# Fitting a minibinder to a probable nicotinate-nucleotide adenylyltransferase

A protein surface that mixes charged and aromatic side chains poses an awkward chemical problem. Its rings offer nonpolar area to cover, but its acids and bases are already well served by water, and a binder that buries them has to compensate. The site considered here, on a probable nicotinate-nucleotide adenylyltransferase, spreads this mixture across helices, strands and loops.

All the complexes are computer models, and the binding outcomes are predicted from them rather than measured.

Target sequence: MKVGIMGGTFDPIHIGHLLAAEAARDSFGLDEVWFMPSHIPPHKEQAGASGEDRLGMVAEAISDHPCFRTLDIEIRRGGVSYTIDTVKEIRGSFEDIEFHFIIGADMVNYLPKWEGIEELVNLMSFIGVGRPGSTLNLAALPPYLHGKVLLADMPQVDISSTEIRERLATGHSIRYMVTDSVYDYIRRRGLYGIQPGRTD

Starting binder, 83 residues: REIQYVPAPVRVRLDDGRIVETTAHLRIEEDGTATRFNFVVPRFGVHVQATALERDGVLTIDVSATNYKTGKTVSATQTLELN

This is the structural model for those sequences.
């Protein structure tokens, strides 16, 4: 069984995230994709929405996809989470699952900087999604990553959660940047400074 | 009627006798149907699906849990009275 793990803040989840997850699933025959929102300590205020709201928005965005699941392990743990620590916890429960971590292809060159990366590559592989840019050279990665990074193509989109939050705070439309259910969640919960009385 | 967000406690007994107890965050549509909520419960090695139908202030919740190791699915139905 093949499972993709898509980590992120998801503040909020947007169409770019969904496209990346589906491209990875389709390109490599993943049986499931688990969306794993990160924890952000409340006193740091680095996310616009709570962990519960970010998890709720992810759940709404993926609710009609038969192969997508939420995974609340980092939200429930609290504190700073490193991927190596999360994967070790997951594998204790799922011995026969082949895990693939889904990242933007533009982040592949940064994998050597990840905490515990040399141990992590023994536990899972990576799928870089989207255009890798002109500077990506898989052969130039450290040898422990050779054969551990797969690339999948997807439609190129320039959607960011930061832009979505800015648009909401300033009364601009986010139609087609998020799913209708995520927009409805944001509006009903009053997230990101959404203007009162707005309908999409 | 308006769309409602209901944190619903859900419960299902696995084949090995363990009981999955967790919360499903259901969105109840204007027609009383709920959005499907699919999630992984690592402690039990399962994924859970919860769906619901609202009628006359009573939410009927269908819960299933599928074991990743065995592929077996167990199900339960429960009710929750809305205020």
């Amino acid at each position: 069984m093949k499972v993709g793990i898509m980590g992120g803040t998801f503040d909020p989840i947007h169409i770019g995230h969904l496209l990346a997850a589906e491209a990875a699933r389709d390109s490599f025959g993943l049986d499931e994709v688990w969306f794993m929102p990160s924890h952000i300590p409340p006193h740091k205020e680095q996310a616009g929405a709570s962990g519960e709201d970010r998890l709720g928005m992810v759940a709404e965005a993926i609710s009609d996809h038969p192969c997508f699941r939420t995974l609340d392990i980092e939200i429930r743990r609290g504190g700073v989470s490193y991927t190596i620590d999360t994967v070790k916890e997951i594998r204790g429960s799922f011995e026969d699952i082949e895990f693939h971590f889904i990242i933007g292809a533009d982040m592949v060159n940064y994998l050597p900087k990840w905490e515990g990366i040399e141990e992590l590559v023994n536990l899972m592989s990576f799928i870089g999604v989207g255009r890798p840019g002109s500077t990506l050279n898989l052969a130039a990665l450290p040898p422990y990553l050779h054969g551990k990074v797969l690339l999948a193509d997807m439609p190129q989109v320039d959607i960011s959660s930061t832009e979505i939050r800015e648009r909401l705070a300033t009364g601009h439309s986010i139609r087609y940047m998020v799913t209708d259910s995520v927009y409805d969640y944001i509006r009903r919960r009053g997230l990101y400074g959404i203007q009162p009385g707005r309908t999409d | 009627r308006e769309i409602q967000y209901v944190p619903a406690p859900v419960r299902v007994r696995l084949d090995d006798g363990r009981i999955v107890e967790t919360t499903a965050h259901l969105r109840i549509e204007e027609d009383g149907t709920a959005t499907r909520f699919n999630f992984v419960v690592p402690r039990f090695g399962v994924h859970v699906q919860a769906t619901a139908l609202e009628r006359d202030g009573v939410l009927t919740i269908d819960v299933s849990a599928t074991n990743y190791k065995t592929g077996k699915t167990v199900s339960a139905t429960q009710t929750l009275e809305l205020n």

In the starting model, Asn38 and Val40 in the binder's third strand form backbone hydrogen bonds with target Thr70. Binder Tyr5 lies against target Tyr185 and Arg188, while binder Tyr68 meets a patch that includes target Trp34 and Phe94. Each design is made from, and compared with, the best one so far, called the reference.

Design 1. If phenylalanine 39 is changed to methionine, binding to the target is likely to be far better. In the binder's third strand, the old ring only grazes target Thr70, whereas methionine rests against target Asp72. Binder Asn38 gains a hydrogen bond to target Arg69. At target Glu60, binder Tyr5 gains packing and binder Arg27 trades a salt bridge for a backbone hydrogen bond. A flexible side chain may let the paired strands settle more comfortably than a rigid ring does. This design becomes the reference.

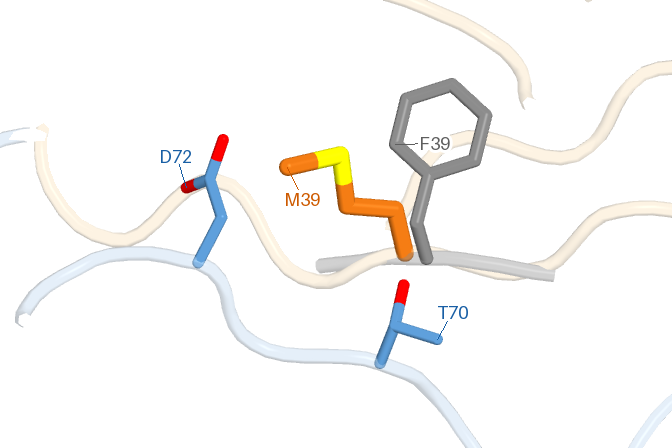
Phenylalanine 39 to methionine beside target Thr70 and Asp72, with the old side chain gray, the new one orange and target residues blue. Dashes in these pictures mark polar contacts in a single prediction; the text counts only contacts that most of the models share.

Design 2. In the arginine 27 to glutamine variant, the predicted interaction with the target is preserved. From the second strand, glutamine keeps the packing and backbone hydrogen bond with target Glu60 but does not reach target Ser181. Binder Tyr5 also loses its hydrogen bond to target Asp184. A positive charge seems dispensable here, despite the neighboring acid. The reference is unchanged.

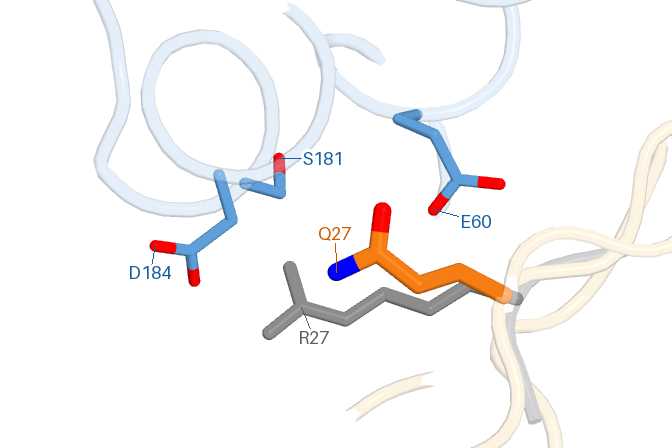
Arginine 27 to glutamine, with target Glu60, Ser181 and Asp184.

Design 3. The variant combining glycine 45 to valine with histidine 47 to methionine is expected to bind about as strongly as the reference. Both positions lie in the fourth strand. Valine leans on target Ser93 and Phe94, which glycine hardly reaches. Methionine stays against target Arg69 without histidine's hydrogen bond, and binder Asn38 loses its contacts with that arginine. Added nonpolar contact may offset the polar losses, or neither may matter much. Neither replacement is kept.

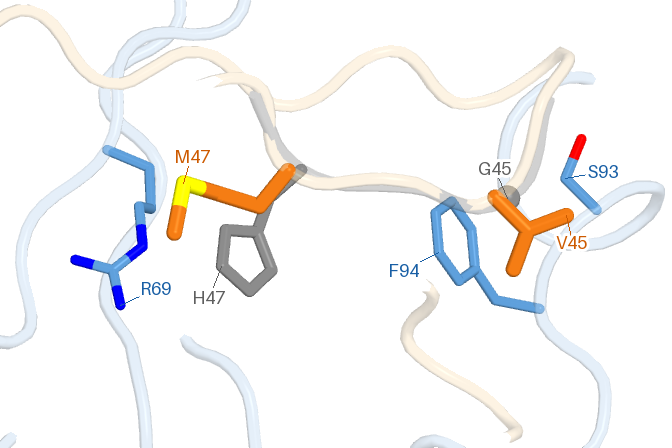
Glycine 45 to valine and histidine 47 to methionine, with target Arg69, Ser93 and Phe94.

Design 4. If arginine 27 is changed to alanine and arginine 36 to glutamine, binding is likely to be better. Alanine still touches target Glu60, though the backbone hydrogen bond and the contact with target Ser181 disappear. Binder position 36, in a loop, only skims the target before and after. Binder Tyr5 and Asn38 each lose a hydrogen bond, but binder Glu2, Tyr5 and Met39 gain packing against target Arg188, Arg189 and Thr70, respectively. Shedding long, charged side chains may allow a closer fit, although their contributions cannot be separated. Both replacements enter the reference.

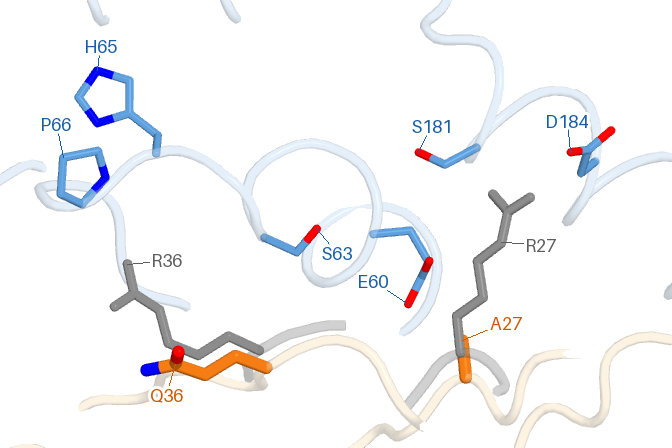
Arginine 27 to alanine and arginine 36 to glutamine, with target residues including Glu60, Ser63, Pro66 and Ser181.

Design 5. In the variant carrying valine 46 to tryptophan and histidine 47 to glutamine, the modelled interaction is greatly weakened. On the fourth strand, tryptophan makes only the marginal contact with target Phe94 that valine does. Glutamine retains a hydrogen bond to target Arg69 but gives up the packing, and binder Tyr5 exchanges contact with target Arg189 for Asp184. The bulky ring may disturb the binder's sheet while adding little to the interface, but either replacement could be responsible. Both are dropped.

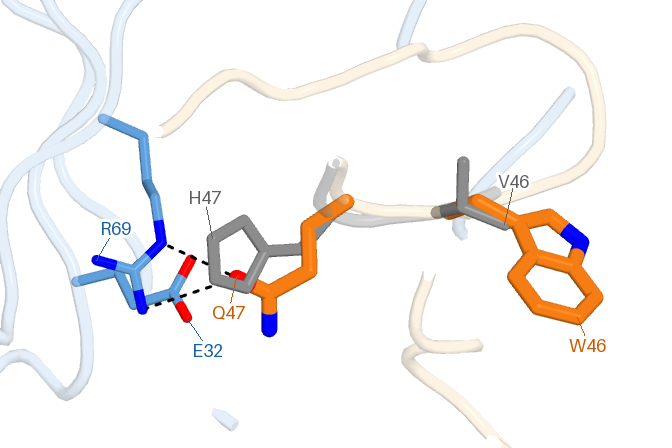
Valine 46 to tryptophan and histidine 47 to glutamine, with target Glu32 and Arg69.

Design 6. With valine 41 to serine and glycine 45 to serine, the binder is predicted to bind far less strongly than the reference. Binder Ser45 gains a hydrogen bond to the backbone of target Ser93 and lies against target Phe94. Binder Val41, in the third strand, has no lasting target contact, and serine there merely brushes Phe94. Farther away, binder Pro7 and His25 stop packing against target Glu52, though His25 gains a hydrogen bond to it. Valine favors strands, so its loss might unsettle the binder itself. The reference stands.

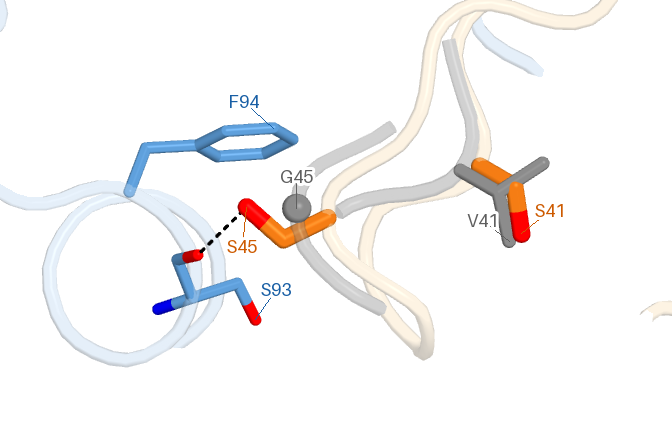
Valine 41 to serine and glycine 45 to serine, with target Ser93 and Phe94.

Design 7. If isoleucine 19 is changed to glutamate and glycine 45 to serine, binding is likely to be comparable. Position 19, in the second strand, makes no consistent target contact in either form. Binder Ser45 repeats its contacts with target Ser93 and Phe94, and binder Lys69 gains a salt bridge to target Glu95, with no net benefit. Because Ser45 is tolerated here, the loss of Val41 is the likelier cause of the drop in design 6. Neither replacement is carried forward.

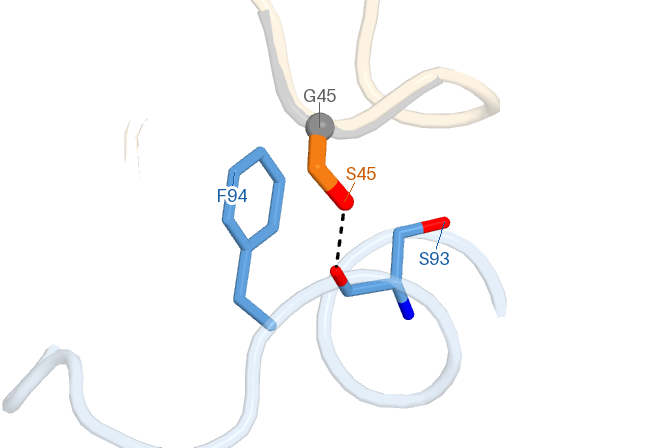
Glycine 45 to serine, with target Ser93 and Phe94.

Design 8. In the variant carrying valine 40 to isoleucine and histidine 47 to aspartate, the computed interaction is much weaker. Isoleucine keeps the strand pairing with target Thr70 and the packing against target Trp34, Arg69 and Phe94, and adds Leu71. Aspartate forms a salt bridge with Arg69 in place of histidine's hydrogen bond and packing. These local contacts do not explain the result, though binder Tyr5 and Pro7 lose touch with target Arg189 and Glu52, hinting at a shifted fit. The pair is set aside.

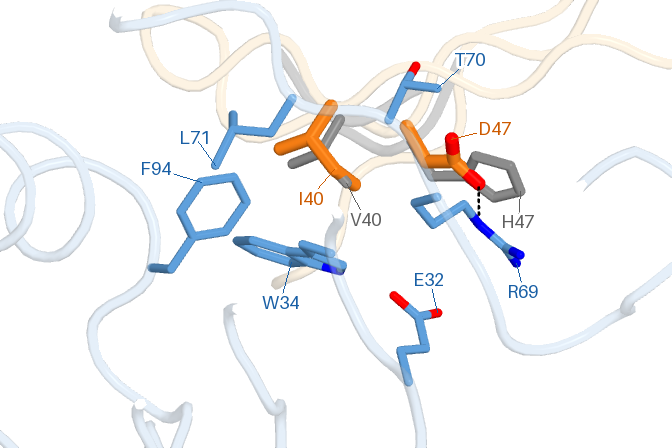
Valine 40 to isoleucine and histidine 47 to aspartate, with target residues including Trp34, Arg69, Thr70 and Leu71.

Design 9. The variant combining glutamate 2 to threonine with histidine 47 to serine is expected to bind more strongly than the reference. In the binder's N-terminal loop, glutamate's salt bridge and packing with target Arg188 give way to a backbone hydrogen bond with the same residue. Serine, unlike histidine, holds no steady contact with target Arg69 or any other target residue. The contacts alone do not account for the gain. Exposed polar pairs compete with water, so those lost may be worth little. This design, with both replacements, becomes the reference.

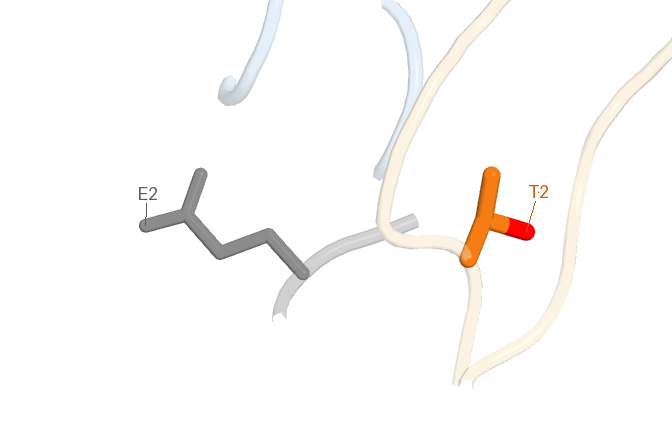
Glutamate 2 to threonine, with the old binder laid onto the new pose and no target residue close enough to draw.

Design 10. In the variant carrying isoleucine 3 to serine and tyrosine 68 to arginine, the predicted interaction is sharply weakened. The model cannot place this binder reliably, so only the old contacts offer clues. Binder Ile3, in the first strand, makes a backbone hydrogen bond to target Arg188. From its loop, binder Tyr68 nestles among target Met1, Glu32, Trp34 and Phe94 and hydrogen bonds to Glu32. Arginine could pair with that acid, but probably fills the aromatic patch poorly. Either replacement may contribute, and neither is kept.

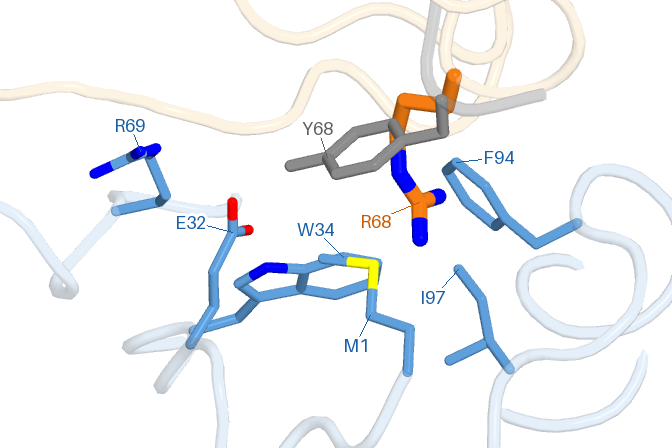
Tyrosine 68 to arginine, laid onto the earlier design's pose, with target residues including Met1, Glu32, Trp34 and Phe94.

Design 11. If alanine 27 is changed to isoleucine, binding is likely to be far poorer. Both side chains touch target Glu60, but binder Tyr5 now loses target Arg189 and binder Pro42 loses target Ile90, while binder Asn38 regains packing with target Arg69. Size alone is an incomplete explanation, since the longer arginine and glutamine are accommodated in earlier designs. Isoleucine branches next to the backbone and may be less able to bend out of the way. Alanine stays.

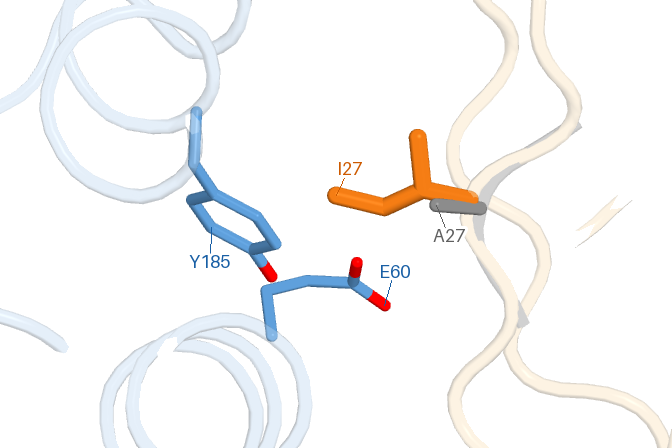
Alanine 27 to isoleucine, with target Glu60 and Tyr185.

Design 12. In the variant carrying tyrosine 5 to phenylalanine and alanine 27 to arginine, the modelled interaction is weakened. The first-strand ring still lies against target Glu60, Tyr185 and Arg188, but without its hydroxyl it cannot hydrogen bond to the Tyr185 backbone, and it trades target Arg189 for Asp184. Arginine forms a salt bridge with Glu60 and reaches target Ser181. The missing hydroxyl, the restored bulk or both may outweigh that charge pairing. The reference is retained.

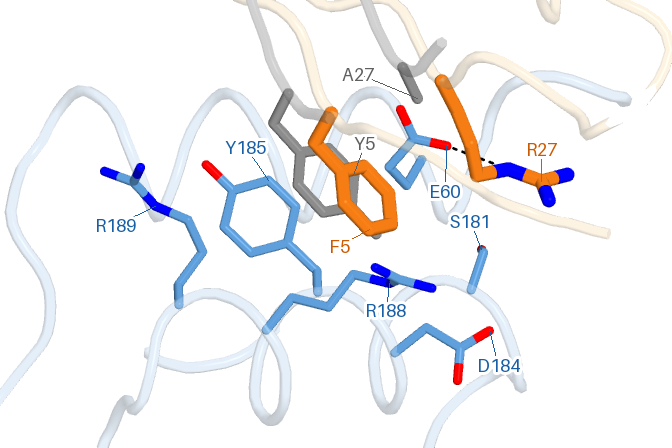
Tyrosine 5 to phenylalanine and alanine 27 to arginine, with target residues including Glu60, Ser181, Tyr185 and Arg188.

Design 13. With arginine 1 to lysine and valine 40 to phenylalanine, the binder is predicted to bind far less strongly than the reference. No dependable bound arrangement emerges. Binder Arg1 sits near the like charges of target Arg187 and Arg188, and lysine is equally positive. The more drastic change is at binder Val40, which fits against target Trp34 and Arg69 while pairing with Thr70. A phenyl ring there could force the strands apart, though it is not tested alone. Both replacements are discarded.

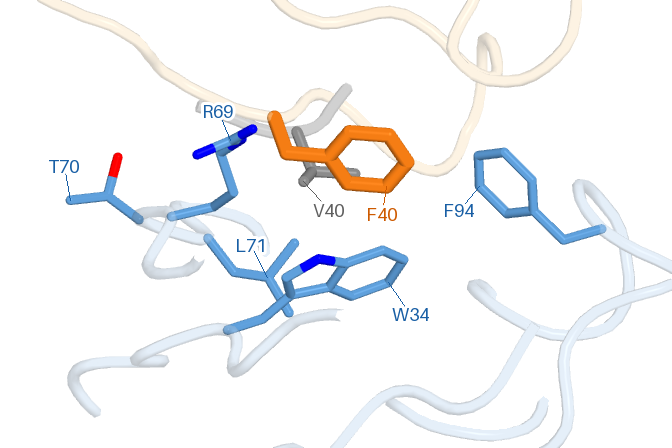
Valine 40 to phenylalanine, with target Trp34, Arg69, Thr70, Leu71 and Phe94.

Design 14. If isoleucine 3 is changed to glutamate and valine 40 to glutamine, binding is likely to be much poorer. The binder's position is again too uncertain to assign new contacts. Glutamine would bring a polar amide to the spot where valine meets target Trp34, and glutamate might loosen the strand whose backbone bonds to target Arg188. Both changes remove a strand-favoring residue, so the cause remains open. Neither is adopted.

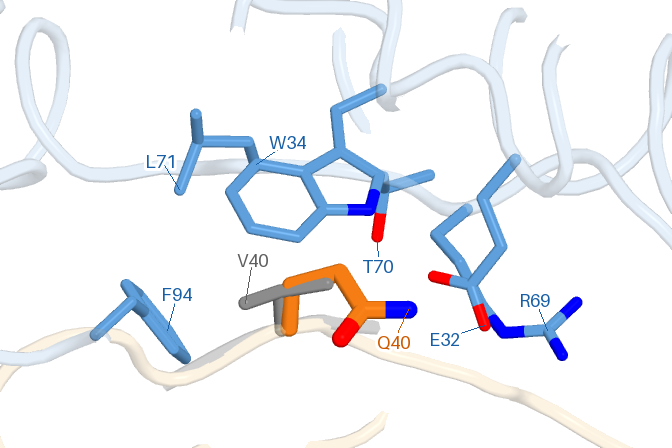
Valine 40 to glutamine, laid onto the earlier design's pose, with target residues including Trp34, Arg69 and Thr70.

Design 15. In the variant carrying tyrosine 5 to phenylalanine and tyrosine 68 to asparagine, the computed interaction is greatly weakened. The modelled complex is unreliable, but the chemistry suggests two losses. Phenylalanine lacks the hydroxyl that bonds to target Tyr185, and asparagine is probably too short and polar to cover target Trp34 and Phe94. Phe5 accompanies a milder decline in design 12, which casts suspicion on Asn68 without isolating it. Both tyrosines remain.

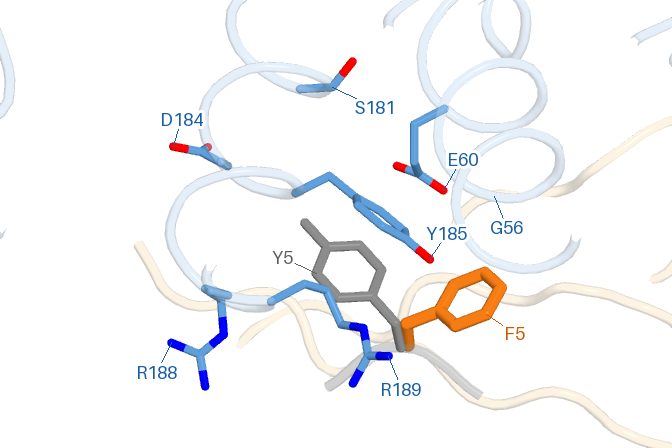
Tyrosine 5 to phenylalanine, laid onto the earlier design's pose, with target residues including Glu60, Tyr185, Arg188 and Arg189.

Design 16. The variant combining tyrosine 5 to valine with histidine 25 to phenylalanine is expected to bind far less strongly than the reference. It finds no convincing placement on the target. Valine is unlikely to match tyrosine's reach across target Glu60, Tyr185, Arg188 and Arg189. Binder His25, in the second strand, rests on target Glu52, Leu55 and Gly56, where a wholly nonpolar ring may suit the acid less well. The two effects cannot be separated, and the reference holds.

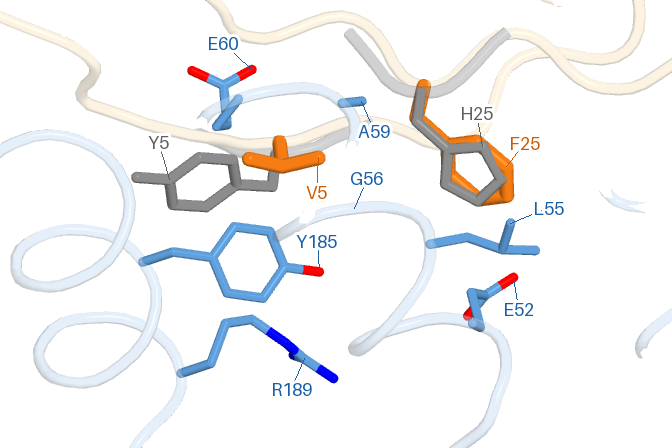
Tyrosine 5 to valine and histidine 25 to phenylalanine, laid onto the earlier design's pose, with target residues including Glu52, Leu55, Glu60 and Tyr185.

The best overall is design 9, which has a confidently modelled interface and is predicted to bind far better than the start. It carries glutamate 2 to threonine, arginine 27 to alanine, arginine 36 to glutamine, phenylalanine 39 to methionine and histidine 47 to serine.

Final binder: RTIQYVPAPVRVRLDDGRIVETTAHLAIEEDGTATQFNMVVPRFGVSVQATALERDGVLTIDVSATNYKTGKTVSATQTLELN

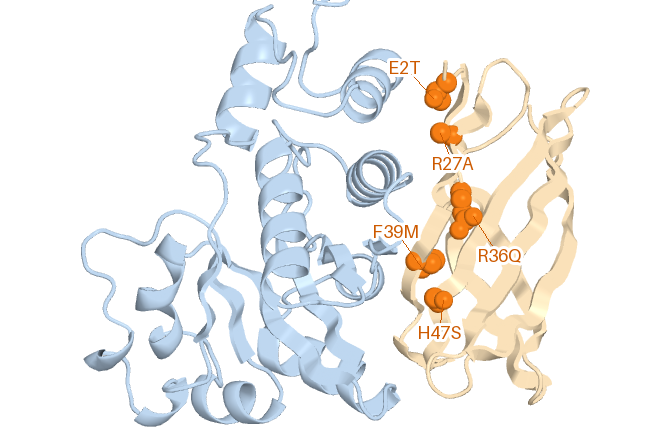
The whole final complex, with the target pale blue, the binder pale orange and side chains that differ from the start as orange spheres.

For this target, the predictions favor a binder strand that pairs with target Thr70 through positions 38 and 40, with flexible methionine at 39 and compact, nonpolar valine at 40. They also favor two binder tyrosines that each combine ring packing with a hydrogen bond: Tyr5 at the helix bearing target Tyr185, and Tyr68 at target Glu32, Trp34 and Phe94. Binder His25, Phe37 and Pro42 add packing, although their individual worth is untested. Alanine is the preferred residue at binder position 27, and small, neutral side chains serve at 2 and 47, with the caveat that each arrives in a pair of replacements.

The clearest thing to avoid is isoleucine at binder position 27. Paired replacements also argue against larger or polar residues at 40, the loss of either tyrosine, and exchanging the valines at 41 and 46 for serine and tryptophan. Despite the site's many charges, the predictions favor a close fit along the paired strands over additional salt bridges.